# Side-chain chemistry at a nanobody interface with the Argonaute 8 PAZ domain

A surface that mixes arginine and lysine with aromatic rings poses a double problem: a binder must cover the rings while compensating the charges it removes from water. The site considered here, on the PAZ domain of Arabidopsis thaliana protein argonaute 8, was of this kind. All structures and binding outcomes were predictions, with no measurements behind them.

Target sequence: PVVDFLIANQGVNDPFSINWKKAKNTLKNLRVKVLPSNQEYKITGLSGLHCKDQTFTWKKRNQNREFEEVEITVSDYFTRIREIELRYSGGLPCINVGKPNRPTYFPIELCELVS

Starting nanobody: QVQLQESGGGLVQAGGSLRLSCTTSGFTDHHYESSWFRQAPGEEREFVGAIDDIYGGTDYADSVKGRFTISRDNAKNTFYLQMNSLKTEDTAVYYCAKVNLQSSIRSPKLPYYWGQGTQVTVSS

Numbering is sequential along each chain, and residues belong to the nanobody unless assigned to the target. Each step modified the incumbent, the best design up to that point.

1. D29Y with R106L was expected to weaken the complex. D29 in CDR1 had formed a salt bridge with target R102, and R106 in CDR3 another with target E69. Both charges were removed, but the variant could not be placed reliably, and neither substitution could be blamed alone.

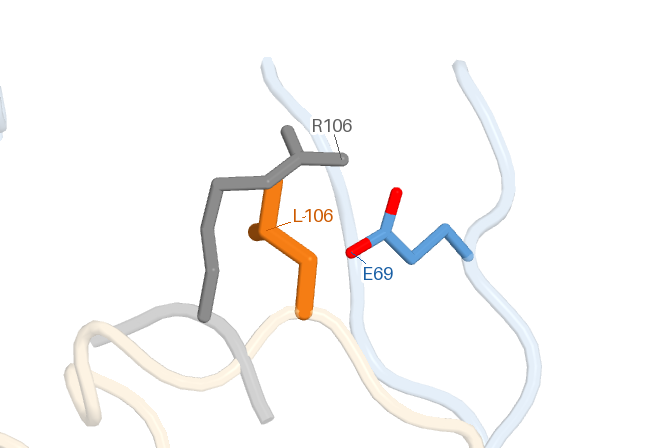
R106L near target E69, with the old binder laid onto the new pose, the old side chain gray, the new orange and the target blue. Throughout, dashed lines are the polar contacts of just the one model drawn; the discussion ignores those that don't recur across predictions.

2. Once Q102L was made, the predicted interaction was undermined. Q102 in CDR3 had rested against target R102 and hydrogen-bonded to its backbone and to target T104. A leucine side chain cannot form such bonds, a plausible explanation, although the new pose was uncertain.

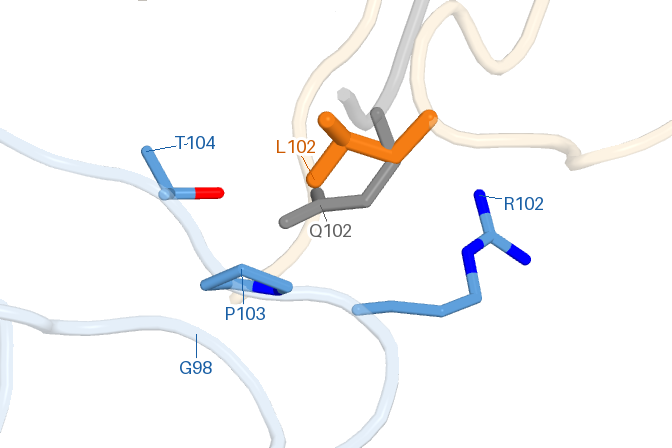
Q102L with target G98, R102, P103 and T104.

3. With D29E present, the modelled hold on the target stayed about the same. The longer acid lost the salt bridge to target R102 and found no stable partner, while contacts shifted elsewhere. That bridge therefore seemed dispensable.

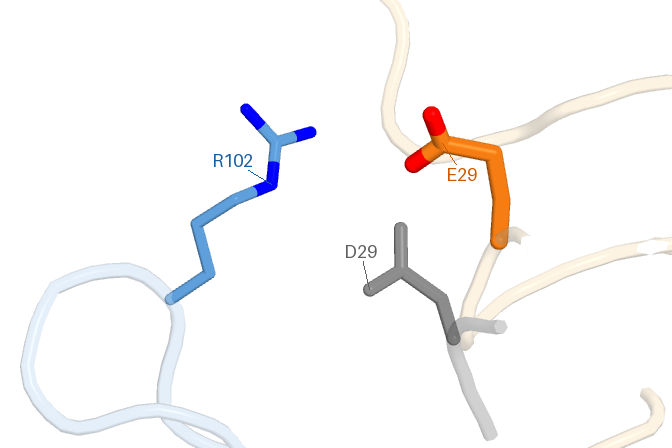
D29E with target R102.

4. Relative to the incumbent, R106Q did not appreciably alter the predicted association. Neutral glutamine could not retain the salt bridge to target E69, suggesting that it mattered little, though no dependable pose emerged. The starting design remained the incumbent.

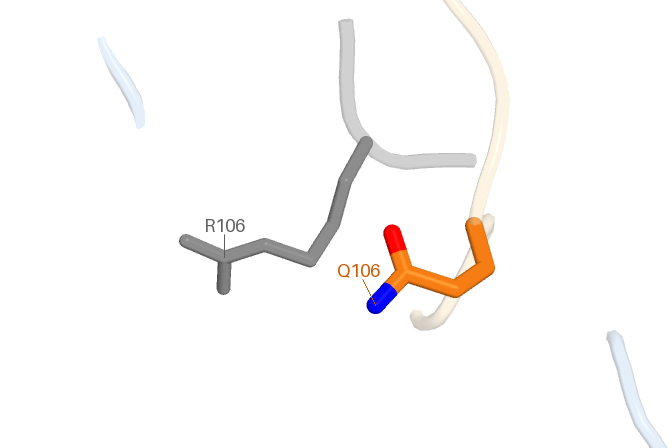
R106Q, with the old binder laid onto the new pose.

5. The S103E change helped predicted binding and was kept. S103 in CDR3 had only grazed target K59, whereas E103 made a backbone hydrogen bond with it. I105 also settled against target K59 and E68, and R72 bonded to target Q39, although Y55 left target F106. The benefit may have come from better seating of the loop more than from charge.

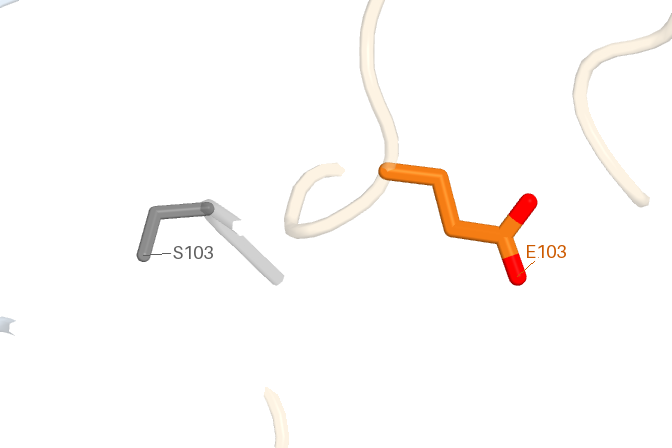
S103E, with the old binder laid onto the new pose.

6. E33K was expected to weaken the complex severely. E33 in CDR1 had paired with target R61 and lain against target F67. The variant's placement was unresolved, but reversing the charge presumably turned attraction to the arginine into repulsion.

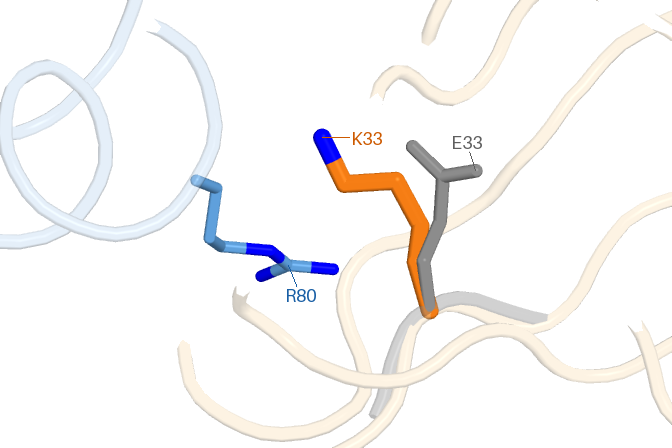
E33K near target R80, with the old binder laid onto the new pose.

7. Once Q102D and P108G were made in CDR3, the computed interaction was greatly strengthened, and both were carried forward. Q102 had by then merely leaned on target R102, and aspartate added a salt bridge. P108 had lacked a stable contact, whereas G108 formed a main-chain hydrogen bond with the backbone of target F67, perhaps because glycine offers flexibility and an amide hydrogen that proline lacks. V99 lost contact with that phenylalanine. The two contributions could not be separated.

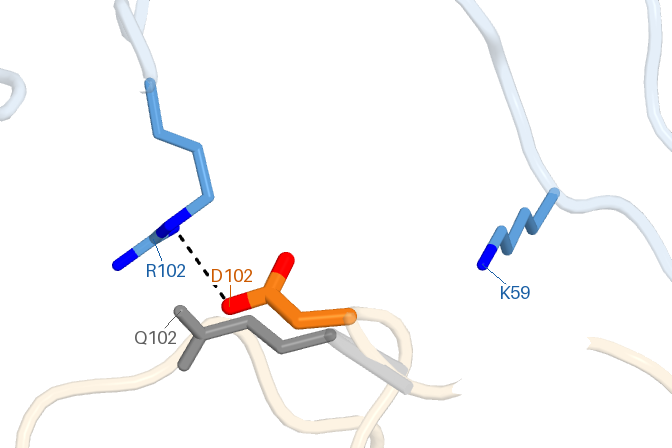
Q102D with target K59 and R102.

8. With G56D and E103H present, the predicted hold was essentially unchanged, and neither was kept. G56 in CDR2 had brushed target R82, while D56 hydrogen-bonded to target S37 and Q39, possibly only repaying the cost of shedding water. H103 retained the backbone bond to target K59.

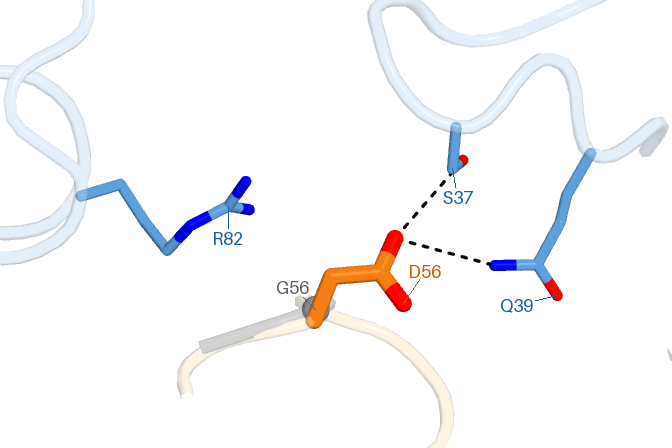
G56D with target S37, Q39 and R82.

9. Relative to the incumbent, E103T left the modelled association much the same, and E103 stayed. The backbone bond to target K59 survived again, suggesting that no acid was required here. Elsewhere, D59 lost its salt bridge to target R65, and N74 its hydrogen bond to target Q39, without evident cost.

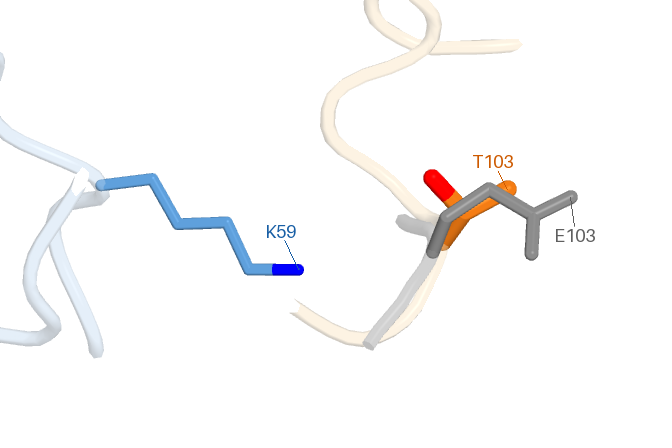
E103T with target K59.

10. The D29V change was neutral for predicted binding and was not retained. D29 now scarcely reached target K99, and valine made no lasting contact, as would suit a position at the rim of the interface.

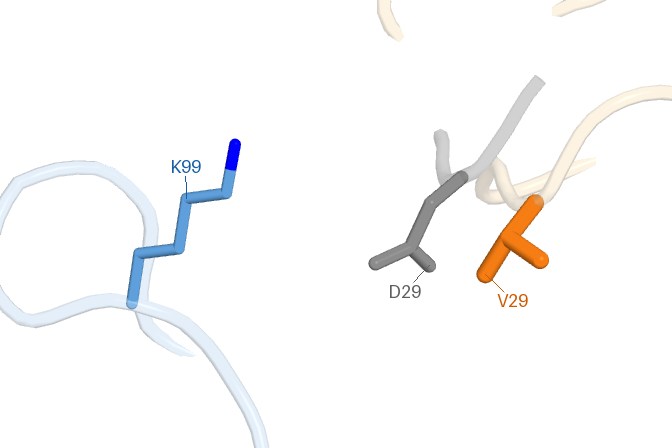
D29V with target K99.

11. D102H was expected to weaken the complex. Histidine still lay against target R102, but the salt bridge disappeared, and contacts around I54 and Y55 rearranged. A largely neutral ring was probably a poorer partner for arginine than a carboxylate.

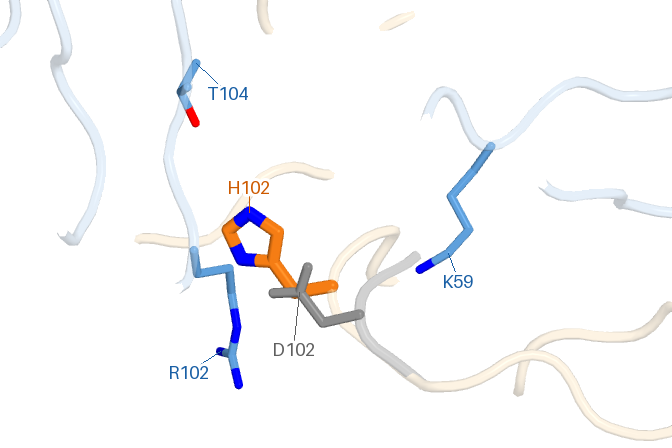
D102H with target K59, R102 and T104.

12. Once H31E and I105R were made, the predicted interaction was badly undermined. Position 31 in CDR1 had no stable contact before or after. I105 in CDR3 had nestled against target K59, F67, E68 and E69. Arginine gained a salt bridge to target E69 but brought positive charge near target K59, and the backbone bonds of E103 and G108 were lost. Disruption of CDR3 seemed the likelier cause, although H31E was not tested separately.

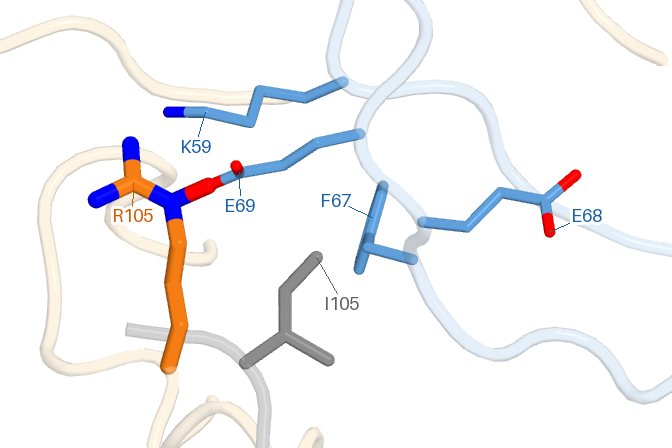
I105R with target K59, F67, E68 and E69.

13. With D102F present, the modelled hold loosened. Phenylalanine, like histidine, preserved contact with target R102 but forfeited the salt bridge, supporting the inference that packing could not replace charge pairing here.

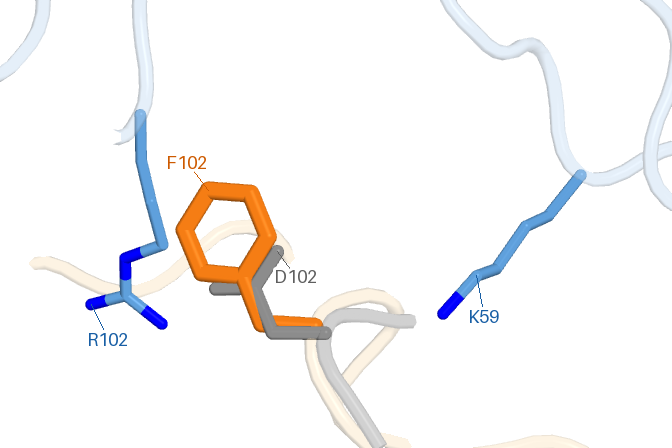
D102F with target K59 and R102.

14. Relative to the incumbent, still the design from step 7, D29E did not noticeably alter the computed association. Either acid only skimmed target K99, so the extra methylene apparently offered nothing, and D29 stayed.

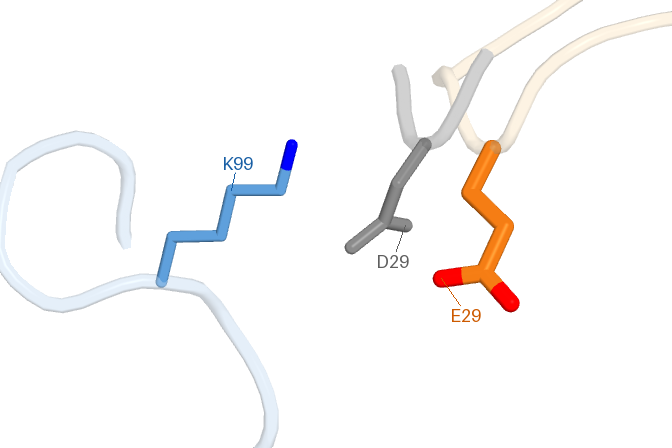
D29E with target K99.

15. The Y112T change helped predicted binding and was kept. Y112 in CDR3 had hydrogen-bonded to target R61, whereas threonine had no persistent contact. Meanwhile, V99 returned to target F67, and G56 gained a backbone bond to target R82. The smaller residue may have let the loops settle, but its own contacts did not explain the gain.

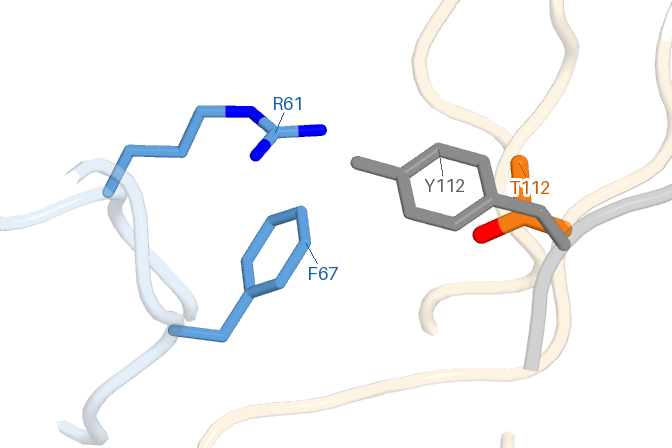
Y112T with target R61 and F67.

The best design overall combined Q102D, S103E, P108G and Y112T. Its interface was modelled with confidence, and it was predicted to bind far better than the start.

Final nanobody: QVQLQESGGGLVQAGGSLRLSCTTSGFTDHHYESSWFRQAPGEEREFVGAIDDIYGGTDYADSVKGRFTISRDNAKNTFYLQMNSLKTEDTAVYYCAKVNLDESIRSGKLPTYWGQGTQVTVSS

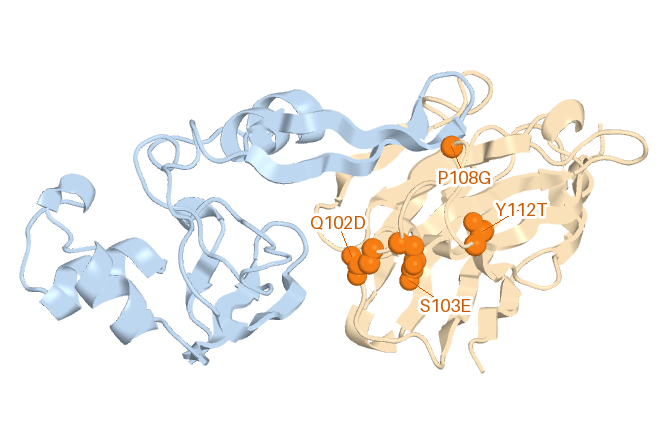
The final complex, with the target pale blue, the nanobody pale orange and side chains differing from the start as orange spheres.

The predictions favored acids placed directly against the target's arginines, above all E33 at target R61 and D102 at target R102. The pairing of D59 with target R65 appeared less essential. Aromatic and aliphatic side chains covered the rings: Y55 lay among target F56, Y77, F78 and F106, with I54 also on the last of these, while V99, L101, I105 and L110 surrounded target F67. Most of these packing residues were never varied.

The models also favored a CDR3 able to make backbone bonds to target K59 and F67, with glutamate, threonine or apparently histidine at 103, glycine at 108 (tested only alongside D102), and threonine over tyrosine at 112. Position 29 tolerated either acid or valine. They argued against lysine at 33, against leucine, histidine or phenylalanine at 102, and against the pairs D29Y with R106L and H31E with I105R.